The surface covered by this nanobody, on a bacterial sulfurtransferase, was a patch of helices and adjoining loops, with exposed isoleucine, leucine and methionine side chains beside a proline-glycine-serine turn.

The target sequence was: MSTKNYLSKLADWSQDQALSIAAADAIELSADHIQVLDAARVFYDQYGFSPSMRPLCKTVAEHCGLEKGRSIYLLQLFPGSPAKLVARYAGLPKPKNCI

The starting nanobody was: EVQLLESGGGLVQPGGSLRLSCAASGFTLDYGIMYWVRQAPGKGPEWVSTIEGKSGKTYYADSVKGRFTISRDNSKNTLYLQMNSLRAEDTAVYYCAKLDEYDGPEDKYYRGQGTLVTVSS

Co-folded model of the target and the binder:
């Protein structure tokens, strides 16, 4: 197996937990949001760190489609700092150097 | 230093119109991505509209499409949001925001202090 399985070192996560975390921010997560969270978790499982904006766009493009791997699309789903919100809702550490 | 200053909020009746302004400094509007986000009392942030700096292409949330128009005046370095056919559910603090995508070690997100729009009969 080629991956490092970094997710095994984190607490359990589920879509229900993501919904609960986002609800605390008064944000309702759609299926489109969940696709992005899943892509970010796949990235973390392989590399051991949370993606900042550029790696996030790339991994979303690879797993969800080129149109979805754009910053404009991610801003529509995660207003503010998409990389920070994605990590928060996906149960991942805050991305390094995120403002 | 990037600064964003919103203005133009106020009290308006349902069906009315209002134009918000966002005076930008420290960058030009033809660079990066500019957008409006709103937050109703006790609610989470909601994306409203985006304009791309280079192309000027515009995007709208379904909830405002056909009623709101984002525009800019590059000579005044000012972003606008024209809001028509206002409804009670449009009541919120409106924020002008900018996201810079950079290949370096960090992304930069900027937001103004907001301007309150109240739609009430």
């Amino acid at each position: 197996m080629s991956t490092k399985n970094y997710l095994s070192k984190l607490a359990d996560w589920s879509q229900d937990q993501a919904l609960s975390i986002a609800a605390a921010d008064a944000i309702e997560l759609s299926a489109d949001h969940i696709q992005v969270l899943d892509a970010a978790r796949v990235f973390y499982d392989q590399y051991g760190f949370s993606p900042s904006m550029r790696p996030l766009c790339k991994t979303v493009a690879e797993h969800c489609g080129l149109e979805k791997g754009r910053s404009i699309y991610l801003l529509q789903l995660f207003p503010g700092s998409p990389a920070k919100l994605v990590a928060r809702y996906a149960g991942l550490p805050k991305p390094k150097n995120c403002i | 230093e990037v600064q964003l200053l919103e203005s133009g909020g106020g009290l308006v009746q349902p069906g009315g119109s209002l134009r918000l302004s966002c005076a930008a400094s420290g960058f030009t509007l033809d660079y990066g991505i500019m957008y409006w986000v709103r937050q109703a009392p006790g609610k989470g942030p909601e994306w409203v509209s985006t304009i791309e700096g280079k192309s000027g292409k515009t995007y709208y949330a379904d909830s405002v499409k056909g009623r709101f128009t984002i525009s800019r005046d590059n000579s005044k370095n000012t972003l606008y949001l024209q809001m028509n056919s206002l409804r009670a559910e449009d009541t919120a603090v409106y924020y002008c925001a900018k996201l810079d995508e950079y290949d370096g070690p960090e992304d930069k997100y900027y937001r103004g202090q907001g301007t309150l729009v109240t739609v009430s009969s």

Nothing was measured at the bench, so every structure and outcome here is a computed prediction. Residues are numbered sequentially along each chain, not by an antibody scheme.

At the start, the binder's Ile33 and Tyr35 in CDR1 lay against target Leu75, and Tyr59 in CDR2 against target Ile72. CDR3 reached the region around target Met53, while framework residues covered target Ile27, Gln76 and Pro79. Each design was made from, and compared with, the best one so far, which I call the template.

The interaction made by the T50A variant gained predicted strength over the starting nanobody. Thr50 in CDR2 had no steady contact with the target, and alanine only grazed target Ile72. The benefit may have come from removing bulk or a hydroxyl beside a hydrophobic surface. T50A went into the template.

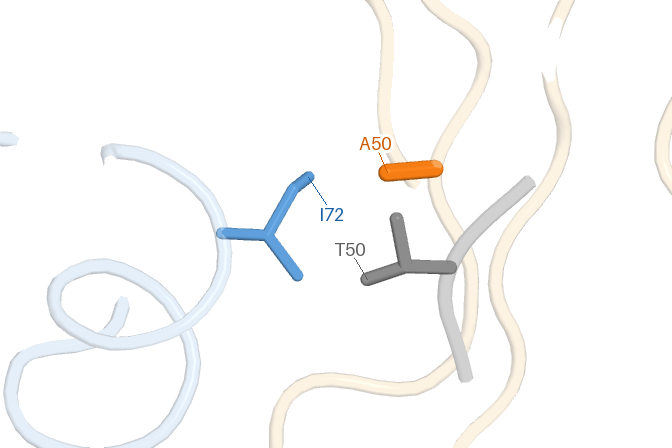
T50A beside target Ile72, with the old side chain in gray, the new one in orange and target residues in blue. The close-ups each come from a single predicted structure, whose polar contacts are dashed; some don't hold up in repeat predictions, and the text doesn't count them.

When Y102V was introduced, the modelled complex was about as tight as before, and the template stayed as it was. Tyrosine and valine at this CDR3 position both just brushed target Arg54, so the ring seemed to contribute little.

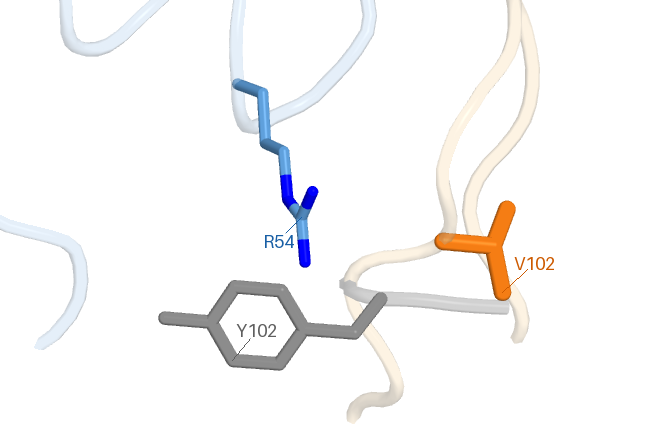
Y102V shown with target Arg54.

Y35R, compared with the template, was predicted to reduce affinity sharply. The binder's Tyr35 had rested on target Leu75 and hydrogen-bonded to the backbone of target Gly80. The arginine variant could not be placed reliably, but a long, charged side chain would plausibly be costly to bury beside a leucine.

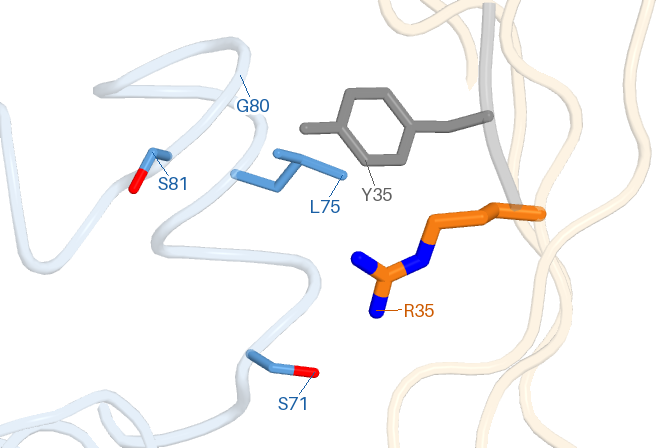
Y35R among target Ser71, Leu75, Gly80 and Ser81.

E106Y against the template came out equivalent in predicted binding and was not kept. Glu106 in CDR3 had leaned on target Asn97, which tyrosine only skimmed. Neither the charge nor that close contact appeared essential.

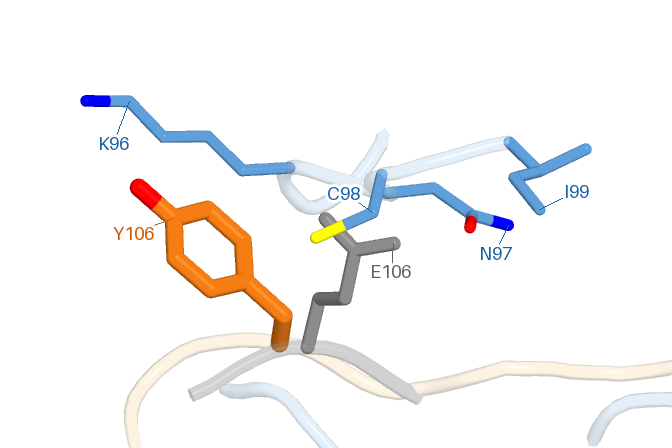
E106Y next to the target stretch from Lys96 to Ile99.

The D107K variant was predicted to engage the target far less strongly than the template did. Asp107 in CDR3 had sat against target Ser52 and Met53, with a hydrogen bond to the Met53 backbone. No dependable pose emerged for the variant. A carboxylate can accept a hydrogen bond from a backbone NH and a lysine side chain cannot, which may explain the loss.

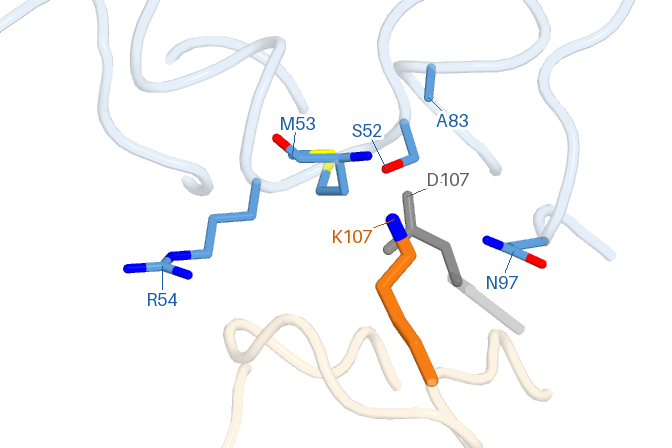
D107K with target Ser52, Met53 and Arg54.

With Y109W, the computed interaction lost a great deal of strength against the template. Tyr109 in CDR3 had lain on target Gly80 and Ser81, where glycine's lack of a side chain lets a ring approach the backbone. The larger indole may not have fitted, though the variant's placement was too uncertain to show this.

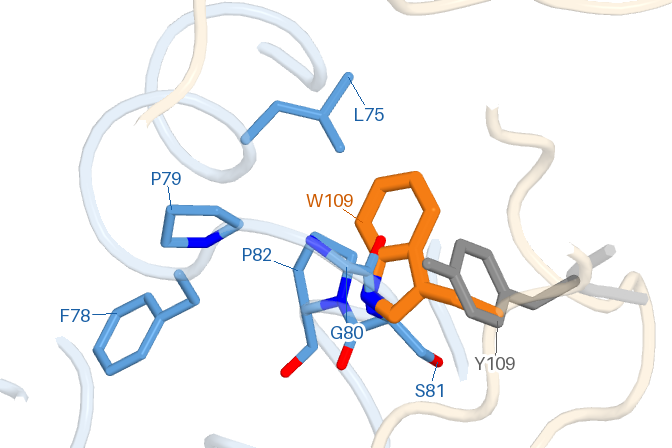
Y109W laid onto the template's pose, near target Pro79, Gly80, Ser81 and Pro82.

Introducing Y59I made the predicted complex much weaker. The binder's Tyr59 had covered target Ile72, and the variant had no trustworthy binding pose. Isoleucine is hydrophobic too, so the reach or flat face of the ring probably mattered.

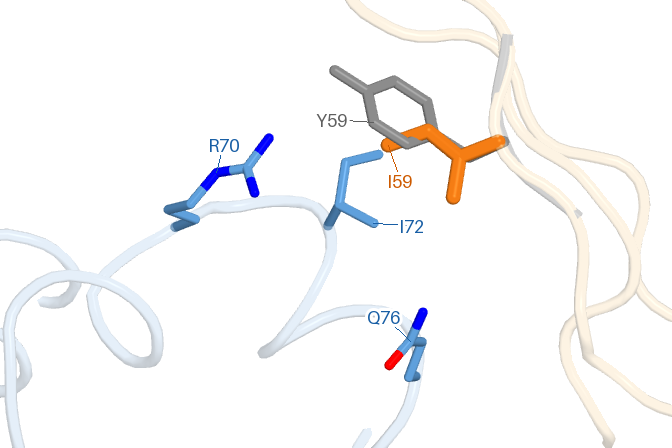
Y59I laid onto the template's pose, with target Arg70, Ile72 and Gln76.

Y109D was predicted to preserve the template's affinity, and it was not carried forward. Aspartate gave up the ring's packing on target Gly80 and Ser81 for glancing contacts with Ser81 and Lys84. Elsewhere, binder Leu99 gained packing on target Leu75, and binder Glu101 on target Ser71. The binder's Ile33, Val37 and Asp107 lost theirs on target Leu75, Pro79 and Ser52, respectively. The gains and losses may have roughly cancelled.

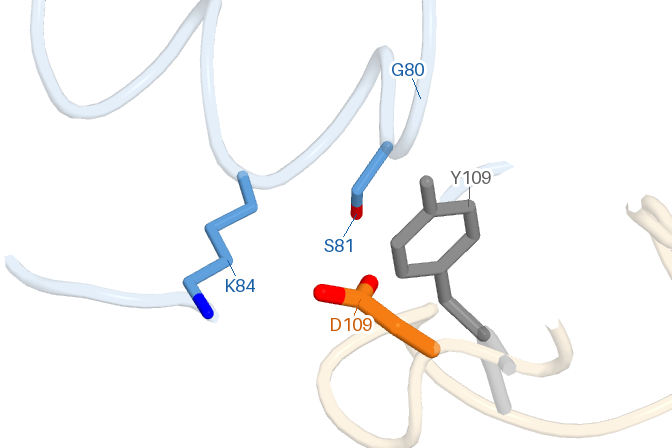
Y109D beside target Gly80, Ser81 and Lys84.

L99W against the template gave weaker predicted binding. Leu99 in CDR3 had touched target Met53, and tryptophan added target Ser71, Leu75 and Pro82. However, binder Val37, Asp107 and Tyr109 came away from target Pro79, Ser52 and Ser81, respectively. The large ring seemed to make its contacts at the expense of the surrounding fit.

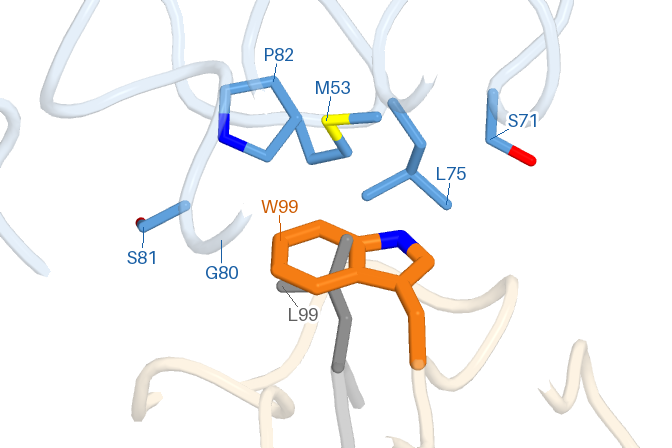
L99W among target Met53, Ser71, Leu75 and Pro82.

The I33V variant engaged the target less strongly than the template did in the prediction. In the template, binder Ile33 spanned target Ile72 and Leu75. Valine, a carbon shorter, reached only Ile72, which suggested that covering both hydrophobic residues was useful.

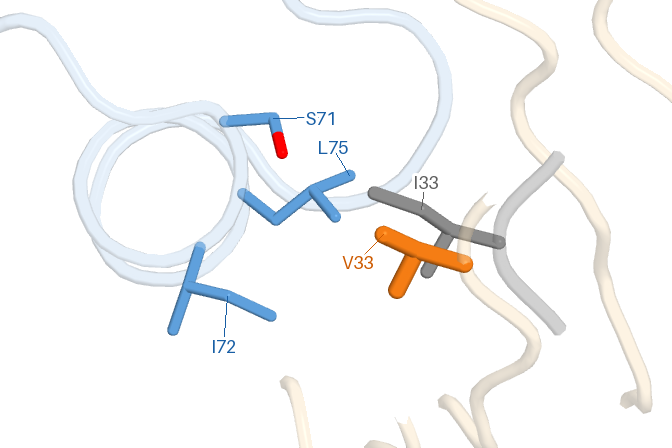
I33V facing target Ser71, Ile72 and Leu75.

The interaction made by the A50W variant fell far below the template's in predicted strength. Binder Ala50 had only just reached target Ile72, and with tryptophan the complex could not be modelled with confidence. A light contact need not mean there is a cavity to fill, and this site probably lacked room for an indole.

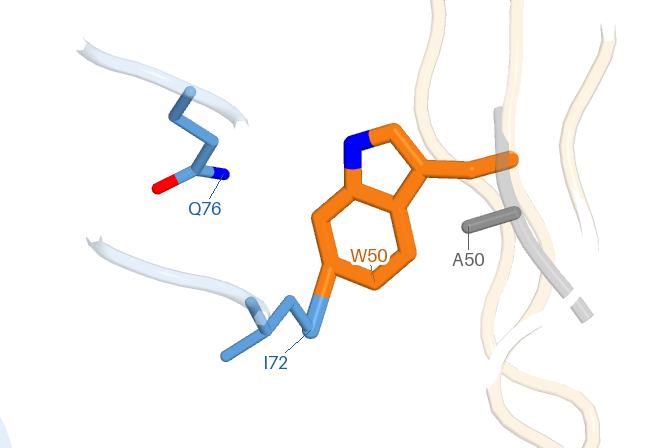
A50W with target Ile72 and Gln76.

When E106D was introduced, the computed complex was essentially no different in strength, so glutamate stayed. Both acids rested against target Asn97. Together with the tyrosine result, this pointed to a tolerant position.

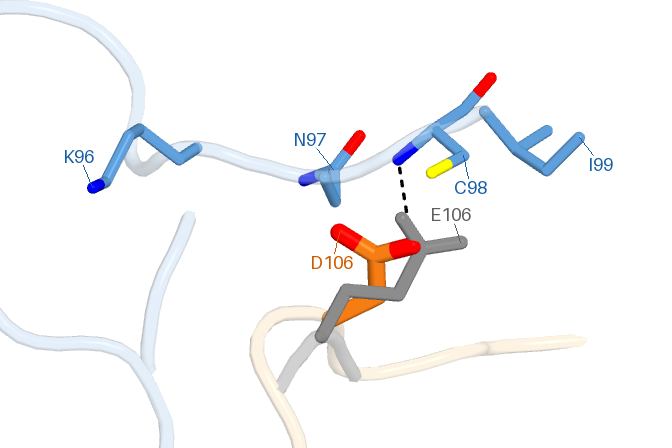
E106D alongside target Lys96, Asn97, Cys98 and Ile99.

Y35S, compared with the template, was predicted to enhance affinity. Serine made no lasting target contact, giving up both the packing on target Leu75 and the hydrogen bond to target Gly80. Meanwhile, binder Leu99 picked up a contact with Leu75. A small, neutral residue may have let its neighbours settle onto the target in a way that tyrosine and arginine did not. Y35S joined T50A in the template.

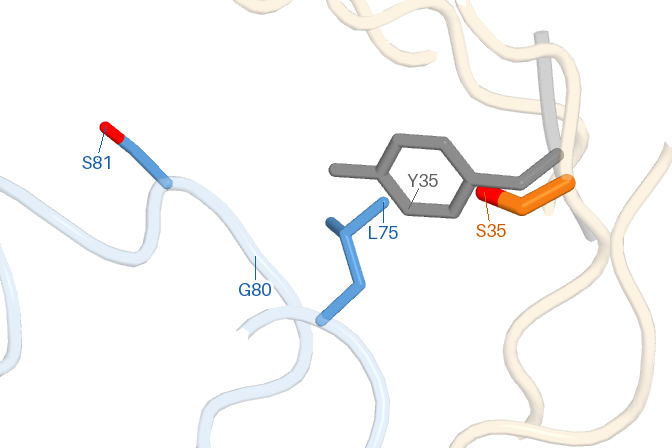
Y35S near target Leu75, Gly80 and Ser81.

Y109H against this new template was weaker in predicted binding. Histidine kept the packing on target Gly80 and Ser81 and even added a hydrogen bond to the Gly80 backbone. The contacts therefore did not explain the decline.

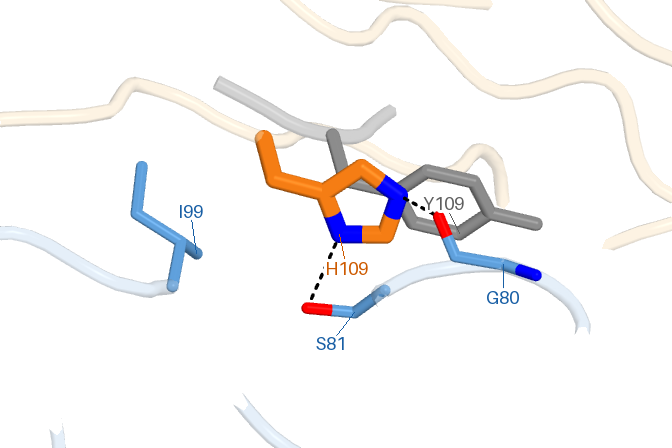
Y109H with target Gly80, Ser81 and Ile99.

The Y109L variant was predicted to hold the target far less strongly than the template did. Leucine kept the contact with target Gly80 but not Ser81, and binder Ile33 lost touch with target Leu75. A branched aliphatic side chain was probably a poor match for this polar, backbone-rich turn.

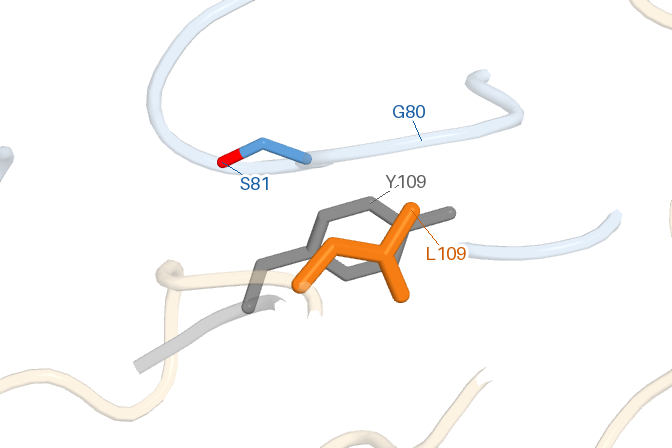
Y109L beside target Gly80 and Ser81.

With L99I, the modelled interaction lost much of the template's strength. Isoleucine retained leucine's contacts with target Met53 and Leu75 and added target Pro82. Binder Asp103 gained packing on target Arg54 and a salt bridge to target Lys58, while binder Val37 left target Pro79. Branching close to the backbone may have shifted the fit, but these contacts did not account for so large a drop.

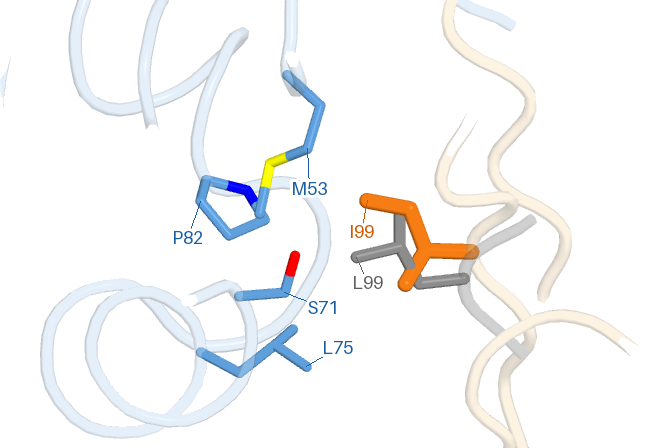
L99I among target Met53, Ser71, Leu75 and Pro82.

When I33W was introduced, the predicted complex was tighter. Tryptophan lay on target Ser71, Ile72 and Leu75, just as isoleucine did in the current template, and binder Glu101 gained packing on target Met53. The broad indole probably covered the same helical patch more fully. I33W was added to the template.

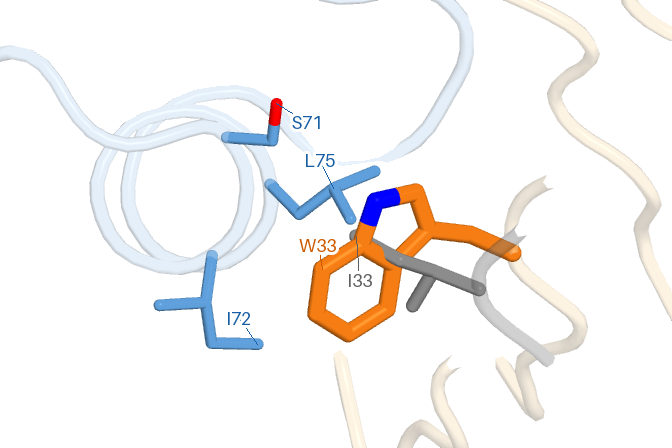
I33W facing target Ser71, Ile72 and Leu75.

Y109D, made on the updated template, was predicted to reduce affinity. Aspartate touched and hydrogen-bonded to target Ser81 but lost Gly80, and binder Leu99 gained target Pro82. Binder Asp107 lost both its packing and its backbone hydrogen bond at target Met53, and binder Glu106 left target Asn97. The same mutation had been neutral before Y35S and I33W, so its cost apparently depended on how the rest of the interface was seated.

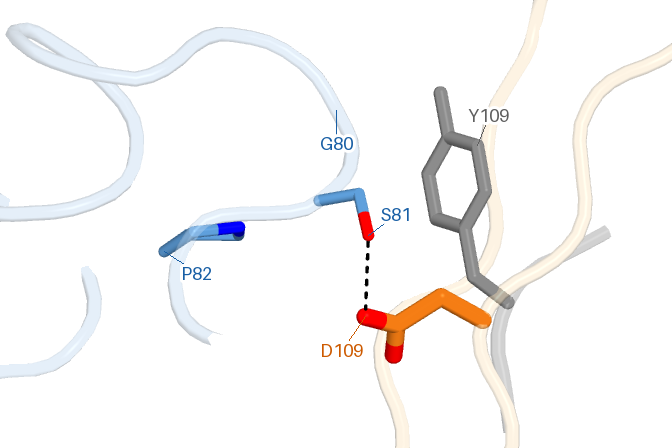
Y109D with target Gly80, Ser81 and Pro82.

The W33V variant was computed to engage the target less strongly than the template did. Valine still reached target Ile72 and Leu75 but not Ser71. Binder Glu101 traded its packing on target Met53 for Ser71, and binder Trp47 lost target Pro79. As with I33V, a smaller side chain seemed to leave this helix less well covered.

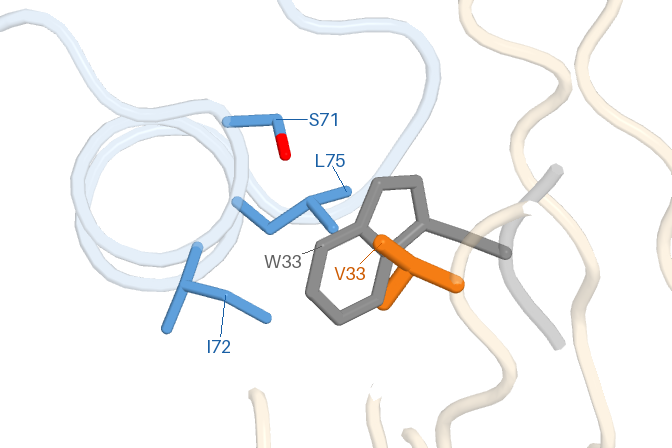
W33V next to target Ser71, Ile72 and Leu75.

The best design overall was I33W+Y35S+T50A. It was predicted to bind far better than the starting nanobody, and its interface was modelled with confidence.

Its sequence was: EVQLLESGGGLVQPGGSLRLSCAASGFTLDYGWMSWVRQAPGKGPEWVSAIEGKSGKTYYADSVKGRFTISRDNSKNTLYLQMNSLRAEDTAVYYCAKLDEYDGPEDKYYRGQGTLVTVSS

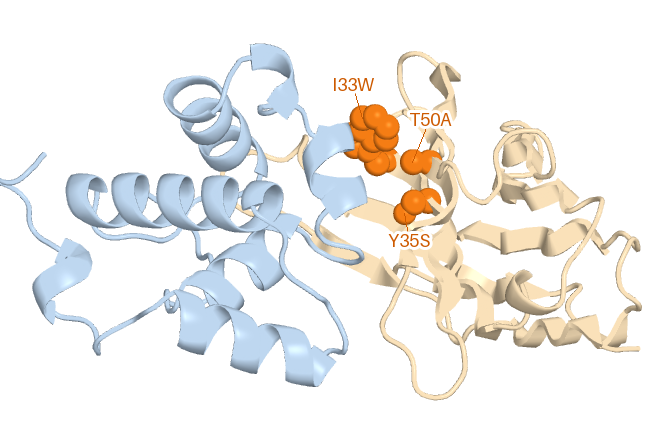
The whole final complex, with the target in pale blue, the binder in pale orange and the side chains of I33W+Y35S+T50A as orange spheres.

The predictions favored a binder that covered target Ile72 and Leu75 with aromatic side chains, supplied here by Trp33, Tyr59 and framework Trp47. They also favored small residues at binder positions 35 and 50, even though serine and alanine there made little or no direct contact. In CDR3, the preferred arrangement had Leu99 bridging target Met53 and Leu75, Glu101 hydrogen-bonding to target Ser71, Asp107 holding the target Met53 backbone, and Tyr109 lying on target Gly80 and Ser81. Binder positions 102 and 106 tolerated the substitutions tried.

The binder changes to avoid, by these predictions, were valine at 33, arginine at 35, tryptophan at 50, isoleucine at 59, lysine at 107, and tryptophan or isoleucine at 99. Nothing tried at 109 improved on tyrosine. Extra contacts or hydrogen bonds at one site were a poor guide to predicted affinity, which seemed to depend more on how each side chain let its neighbours fit.